Designing a minibinder for phosphoribosyl-ATP diphosphatase

Target sequence: MTNFLKVKEFMKTFGQEVLNKPSFPDHKTVNLRLELIKEELNELEEAIEKKDLVEVADALTDILYVTYGAGHAFGIDLDSCFNEVQSSNMSKLDNNGKPIYNEYGKVLKGPNYFEPNLKKFID

Starting binder: VSDPRVRRILYLHLERKARRALRELGGRGVSVDEIAELEARRYARLFGGDLEAAREFMRELIRELARQ

Folding the sequences together gives this model.
């Protein structure tokens, strides 16, 4: 079971709304989901300032948790979206499965590169 | 906070934050009422910036958890 699906289980168990198709939920839900992500990002910043690695791990995990919660609130399959983005990122490799660098160390796009297409998971 | 969809999300998110605040600040001798005020100010944006709504919610939540 993926972390995205674990968050879905939590939300269903505790009565938080999960959409099954991509759409905007009620505007109050949209606003709250945005603010939850912002709040956890602020807590990560505070953990970094305190140099507290346990709190950094907690804040990063909470960012994942509330971000996956927002995915379910919008009915967006973030596992499929993540796989598409990952495949696009790895498509930068050459035909031998190796990264290509210019003389300054910048990663170039290989001959098989493609842009991610998330529209197919929304429409 | 009257919308049950919003209240349900808020409660589950803030309960864990409140328990951490009680453990950490309570362990330093900060009173339950002061902890509730600090947490209300900290999380007021989750209530749309309505500080009084945040105070009402956090006082109830923090006092309930402190009795456990």
């Amino acid at each position: 079971m993926t972390n995205f699906l674990k968050v879905k289980e939590f939300m269903k168990t505790f009565g938080q709304e999960v959409l099954n198709k991509p759409s905007f939920p009620d505007h109050k839900t949209v606003n709250l989901r945005l603010e939850l992500i912002k709040e956890e990002l602020n807590e990560l910043e505070e953990a970094i300032e305190k140099k507290d690695l346990v709190e950094v791990a907690d804040a990063l995990t909470d960012i994942l948790y509330v971000t996956y919660g927002a995915g379910h609130a919008f009915g967006i399959d973030l596992d499929s979206c993540f796989n598409e983005v990952q495949s696009s990122n790895m498509s930068k490799l050459d035909n031998n499965g190796k990264p290509i660098y210019n003389e300054y160390g910048k990663v170039l796009k290989g001959p098989n590169y493609f842009e991610p297409n998330l529209k197919k998971f929304i429409d | 906070v009257s919308d049950p969809r919003v209240r349900r999300i808020l409660y589950l998110h803030l309960e864990r934050k409140a328990r951490r605040a009680l453990r950490e600040l309570g362990g330093r001798g900060v009173s339950v009422d002061e902890i509730a005020e600090l947490e209300a100010r900290r999380y007021a944006r989750l209530f749309g910036g309505d500080l009084e709504a945040a105070r009402e919610f956090m006082r109830e939540l923090i006092r309930e958890l402190a009795r456990q």

All structures and outcomes here are computed predictions, and none has been tested experimentally.

What is the effect of the binder mutations L14F/R45K on binding?

Result: Negative, as predicted against the starting design. The variant cannot be placed reliably on the target. Binder L14 had no lasting target contact, while R45, in the second helix, formed a salt bridge with target E35 near the like-charged target K38. Either mutation could be responsible, and neither is kept.

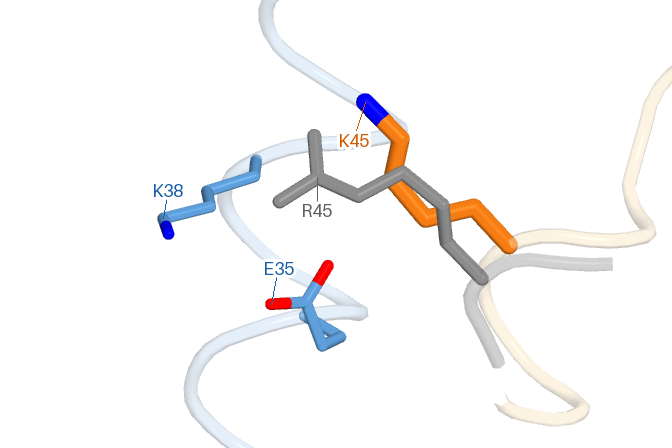
R45K is shown with target E35 and K38, with the old side chain gray, the new one orange and target residues blue. These views use one predicted model apiece and draw its polar contacts as dashes; only those that persist from model to model count as bonds in the text.

What happens to binding if we go with V6I?

Result: It is predicted to improve. In the binder's first helix, V6 rested against target K28, and isoleucine also reaches target L32. The extra carbon probably extends the hydrophobic contact while preserving valine's branched shape. V6I joins the best design so far.

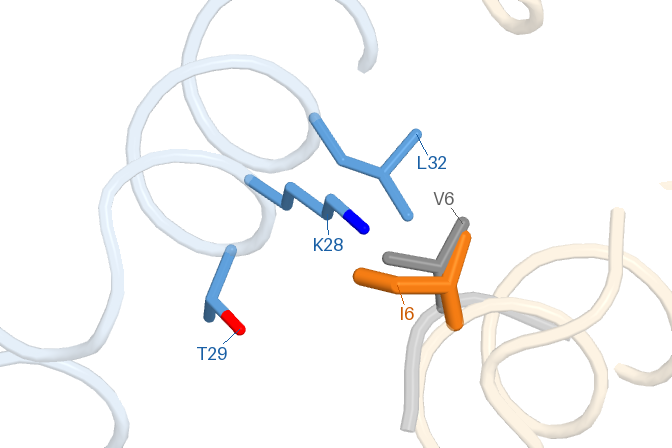
V6I is shown with target K28, T29 and L32.

Will I9L let the binder engage the target more strongly?

Result: No, less strongly in the prediction. One helical turn from position 6, binder I9 lay against target Q16, L32 and R33. Leucine touches target L32 and L36 instead, and binder K17 loses its salt bridge to target D62. These side chains are equal in size, so the branching pattern probably matters. I9 stays.

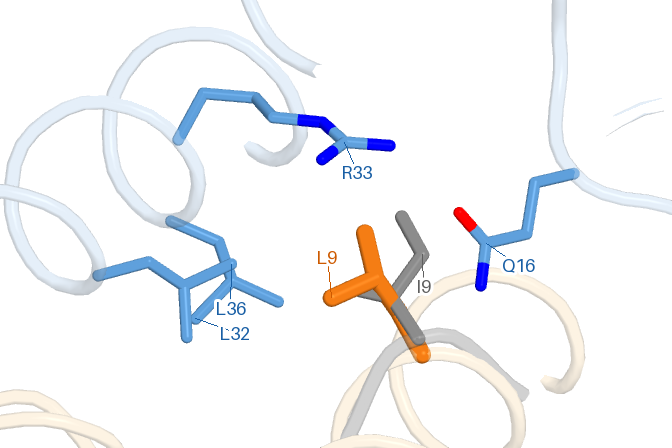
I9L is shown with target Q16, L32, R33 and L36.

How does L46N compare with the best design so far?

Result: It is predicted to underperform by a wide margin. Binder L46, in the second helix, sat against target L32, E35 and L36, whereas the asparagine variant has no dependable bound position. A polar amide is probably a poor partner for two leucines. L46 stays.

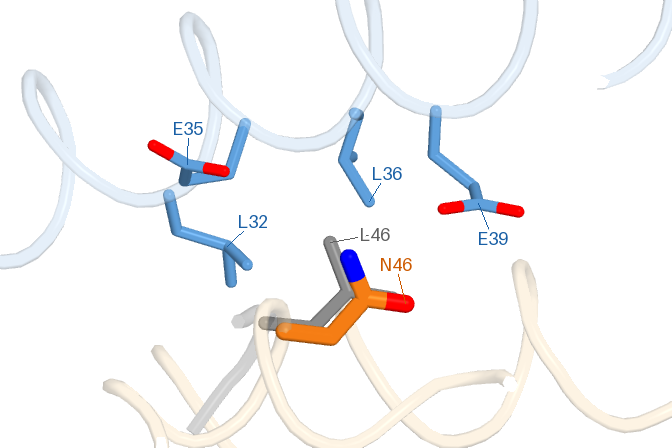
L46N is shown with target L32, E35, L36 and E39.

Should I9A/L12F/H13Y be considered a gain-of-binding variant?

Result: No, it loses predicted binding. In the binder's first helix, A9 keeps target Q16 but gives up L32 and R33. F12 trades target F14 and Q16 for F10 and Y65. Y13 retains histidine's hydrogen bond to target E40 but not to E39. Lost hydrophobic contact may contribute, though the effects cannot be separated. None is kept.

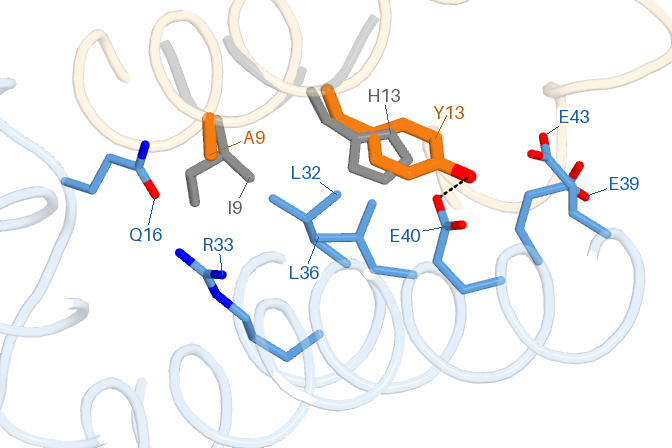
H13Y and I9A are shown with target Q16, L32, R33, L36, E39, E40 and E43.

Is R5H/V30L tolerated without loss of affinity?

Result: Yes, and predicted affinity even improves. Binder R5 formed a salt bridge with E17 in a target loop. Histidine instead lies against that residue and hydrogen-bonds to its backbone, so a compact ring may suit this loop. Binder loop position 30 stays clear of the target with either residue. Both mutations carry forward, their separate contributions unknown.

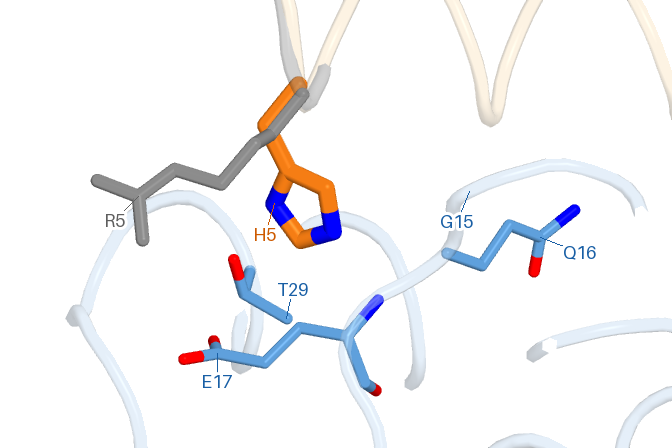
R5H is shown with target G15, Q16, E17 and T29.

What effect does R16A/L46F have on binding?

Result: Strongly negative in the prediction. Alanine removes binder R16's salt bridges to target D58 and D62. F46 keeps target E35 and L36 and adds L32 and E39, but binder L12 loses target F14 and Q16. The larger ring may shift how the binder sits, although its effect is not isolated. Both are dropped.

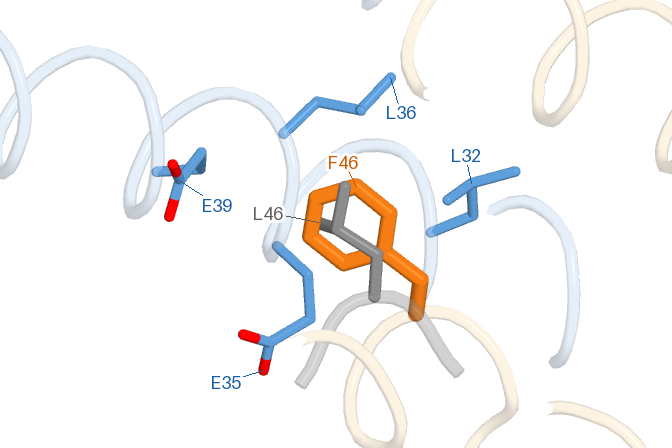
L46F is shown with target L32, E35, L36 and E39.

What happens to binding with I6L/I9A/L12F?

Result: Predicted binding gets weaker. Binder L6 touches target K28 and L32 just as isoleucine did. A9 again loses target L32 and R33, and F12 again reaches target Y65 while leaving F14 and Q16. I9A/L12F has now featured in two weaker variants, which casts suspicion on that pair. The best design so far stands.

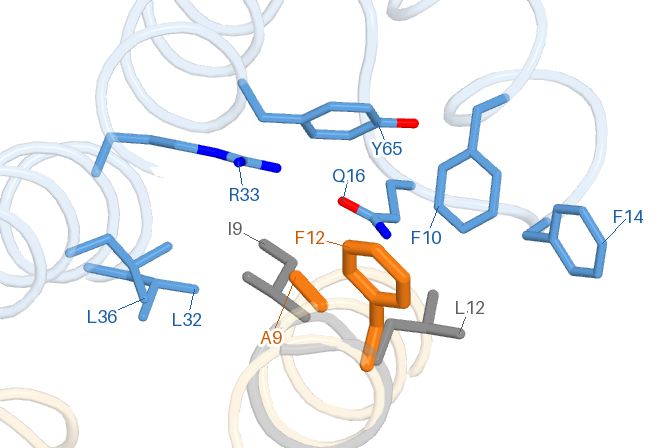
L12F and I9A are shown with target F10, F14, Q16, L32, R33, L36 and Y65.

Will R8L/L12A/R42K make the binder hold the target more strongly?

Result: Yes, more strongly, according to the prediction. Binder L8 only grazes the target, losing arginine's hydrogen bond to the backbone of target G15. A12 keeps target F10 but releases F14 and Q16, and K42 gives up a salt bridge to target E46. These thinner contacts do not explain the gain, though smaller side chains might ease the fit. All three carry forward.

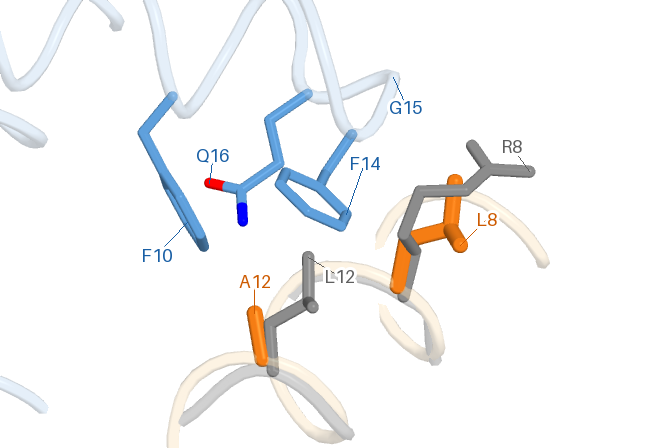
L12A and R8L are shown with target F10, F14, G15 and Q16.

How does E15L/R16P measure up to the best design so far?

Result: It is predicted to outperform it. Binder position 15 makes no lasting target contact before or after, and P16 loses the salt bridges to target D58 and D62. Proline also tends to disrupt helices, so the gain has no evident explanation. Those bridges appear dispensable, which shifts suspicion in R16A/L46F toward the phenylalanine. E15L/R16P carries forward.

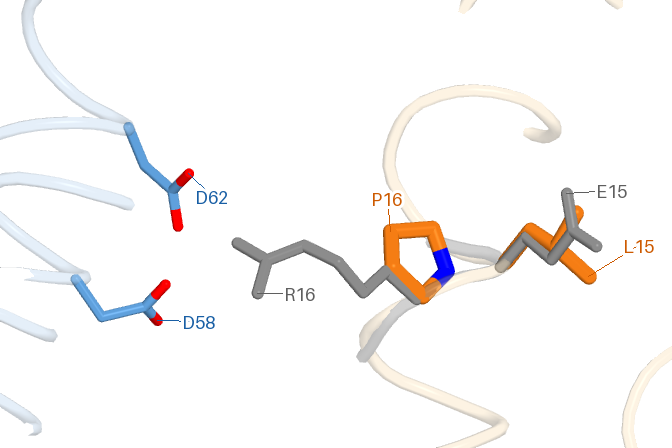
R16P and E15L are shown with target D58 and D62.

Does L8R/R45K count as a gain-of-binding variant?

Result: No, predicted binding is about the same. Binder R8 recovers its hydrogen bond to the backbone of target G15, while binder H13 loses its bond to target E40. Position 45 only brushes target E35 with either residue. This apparent tolerance of K45 suggests L14F was the problem in the first variant. Neither mutation is adopted.

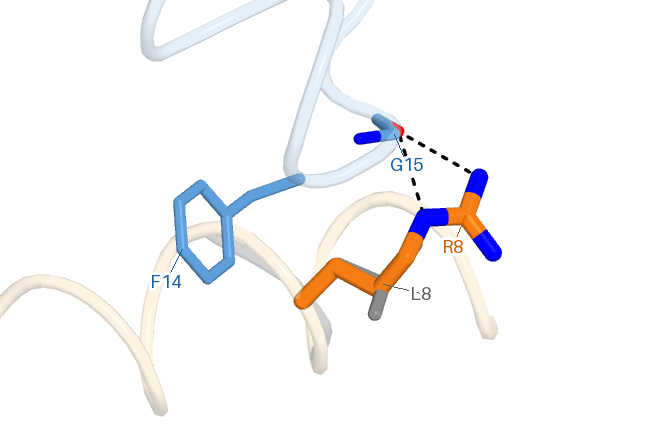
L8R is shown with target F14 and G15.

Can D3G be made without loss of affinity?

Result: No, predicted affinity falls. Binder D3, in the loop before the first helix, formed a salt bridge with target K28 despite the nearby negative charge of target D26. Glycine loses that contact, and binder H13 loses its hydrogen bond to target E40. The aspartate may help anchor this end of the helix, and it stays.

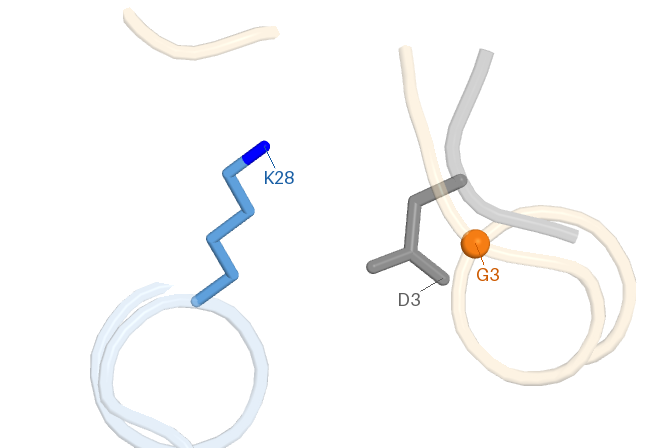
D3G is shown with target K28.

What is the effect of I9L/Y43I on binding?

Result: Strongly negative, as modelled. This time binder L9 keeps all of isoleucine's partners and adds target L36, so lost contacts there cannot be the whole story. In the second helix, I43 still touches target E39 but lacks the hydroxyl that bonded to target E43. That loss may compound a poorer leucine fit. Both are dropped.

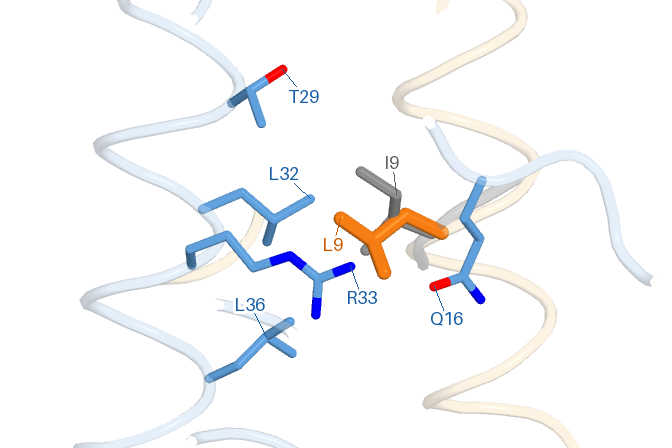
I9L is shown with target Q16, T29, L32, R33 and L36.

What happens to binding if we choose D3L/I6V/L8V?

Result: It is expected to get much weaker. Binder L3 loses the salt bridge to target K28, V6 no longer reaches target L32, and V8 settles against target Q16. The first two losses agree with the single mutations at those positions and plausibly add up. None is kept.

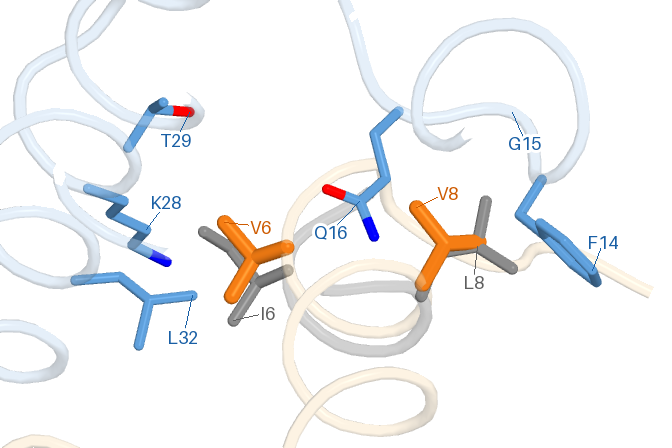
I6V and L8V are shown with target F14, G15, Q16, K28, T29 and L32.

Will L8G/L10M let the binder grip the target more strongly?

Result: No, the predicted grip is weaker. Binder position 8 remains marginal, with glycine just skimming target Q16, and M10 touches target L32 as leucine did. The contacts reveal little, but glycine may loosen the helix and flexible methionine may fit less snugly. Both leucines stay.

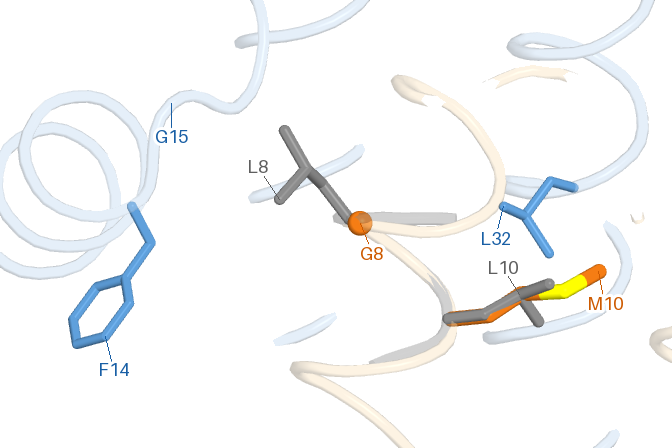
L10M and L8G are shown with target F14, G15 and L32.

How does A12K/L46Y fare against the best design so far?

Result: It is predicted to fall far short. Both binder positions keep their partners, target F10 for K12 and target L32, E35 and L36 for Y46. However, binder I6 loses target L32, and H13 loses its hydrogen bond to target E40. Larger, more polar side chains at two hydrophobic sites may unsettle the interface. Both are dropped.

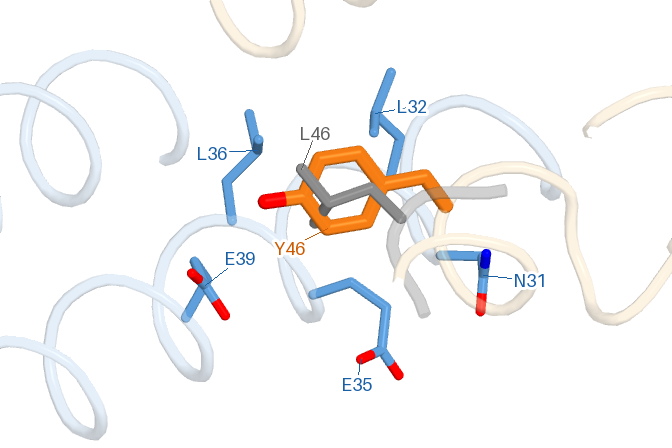
L46Y is shown with target N31, L32, E35, L36 and E39.

Is I6F/A12L a gain-of-binding variant?

Result: No, it loses a great deal of predicted binding. Binder F6 adds target T29 to K28 and L32, while L12 touches target F14 instead of F10. Binder H5 loses its hydrogen bond to target E17, and I9 loses target R33. The added bulk may displace the first helix. Neither mutation is kept.

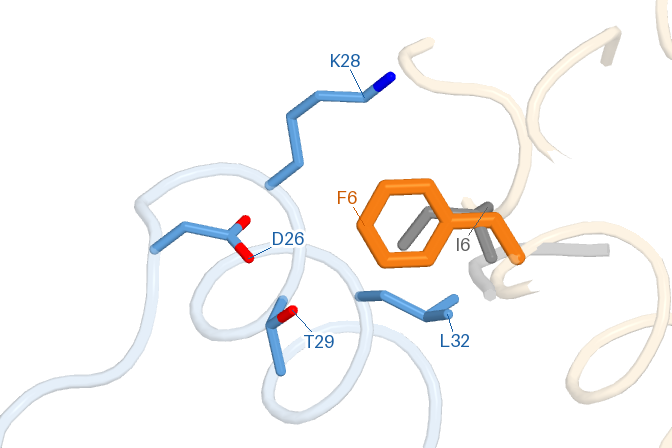
I6F is shown with target D26, K28, T29 and L32.

Is R20L/L46F tolerated with affinity intact?

Result: No, the prediction shows a loss. Leucine removes binder R20's salt bridge to target D58. F46 adds target E39, but binder A12 loses target F10 and H13 loses target E40. Either mutation could be responsible, though every variant with a ring at position 46 has fared worse. Both are dropped.

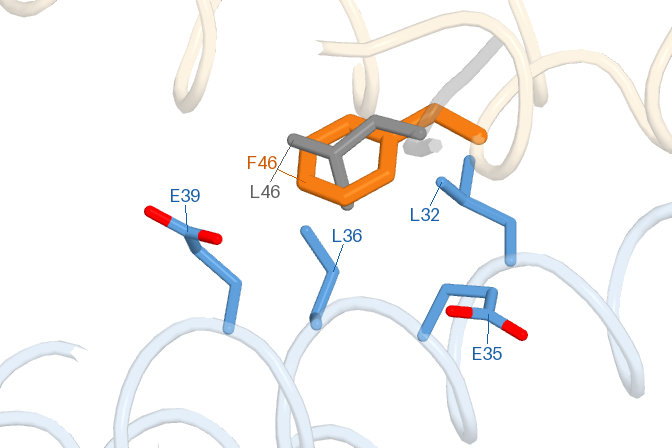
L46F is shown with target L32, E35, L36 and E39.

What does A12F/K42R/R45K do to binding?

Result: The predicted effect is negative. Binder F12 adds target F14 to F10, R42 forms salt bridges with target E43 and E46, and K45 stays marginal. Meanwhile the links from binder H5, H13 and R20 to target E17, E40 and D58, respectively, lose their hydrogen bonding or ion pairing. The new contacts may come at the expense of the overall fit. None is kept.

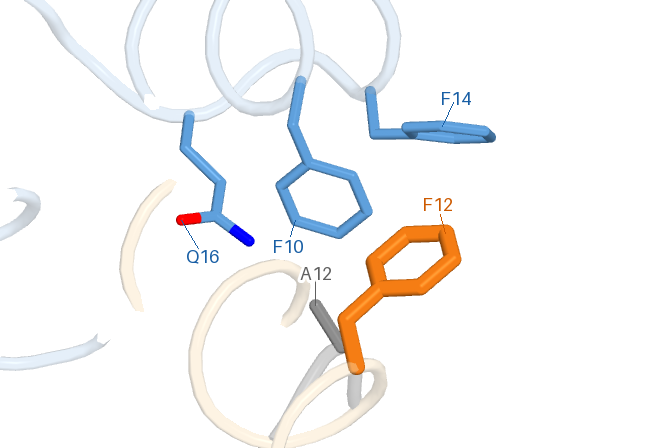
A12F is shown with target F10, F14 and Q16.

The best design overall carries R5H/V6I/R8L/L12A/E15L/R16P/V30L/R42K. It has a confidently modelled interface and is predicted to bind far better than the start.

Final binder: VSDPHIRLILYAHLLPKARRALRELGGRGLSVDEIAELEARKYARLFGGDLEAAREFMRELIRELARQ

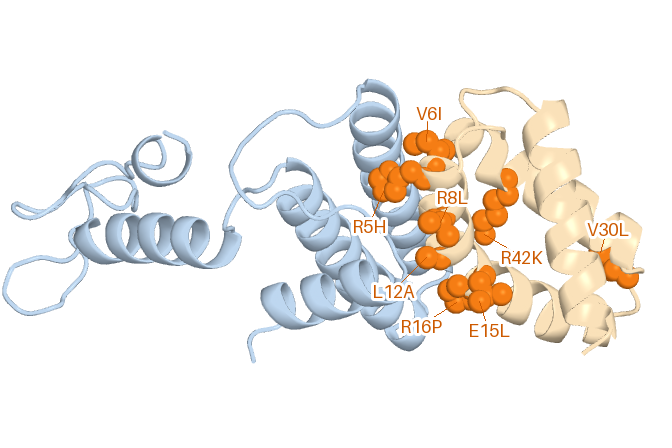
The final complex shows the target in pale blue, the binder in pale orange and the changed side chains as orange spheres.

The predictions favor covering target L32 and L36 with medium-sized aliphatic side chains: isoleucine at binder positions 6 and 9, and leucine at 10 and 46. Single mutations support the choices at 6, 9 and 46. Alanine at binder position 12, facing target F10, is favored over larger residues, although it was only ever changed in combination.

Around this patch, the favored design has polar partners for the target's charged residues. Binder D3 pairs with target K28, H5 hydrogen-bonds to the backbone of target E17, H13 to target E40, and Y43 to target E43. Binder K17, never mutated, bridges to target E40 and E43, and R20 to target D58. Salt bridges from binder positions 16 and 42 appear unnecessary.

The predictions argue against asparagine at binder position 46, leucine at 9 and removing the aspartate at 3. Less directly, they discourage aromatic rings at 6, 12 and 46, where extra contacts repeatedly came with losses elsewhere in the interface.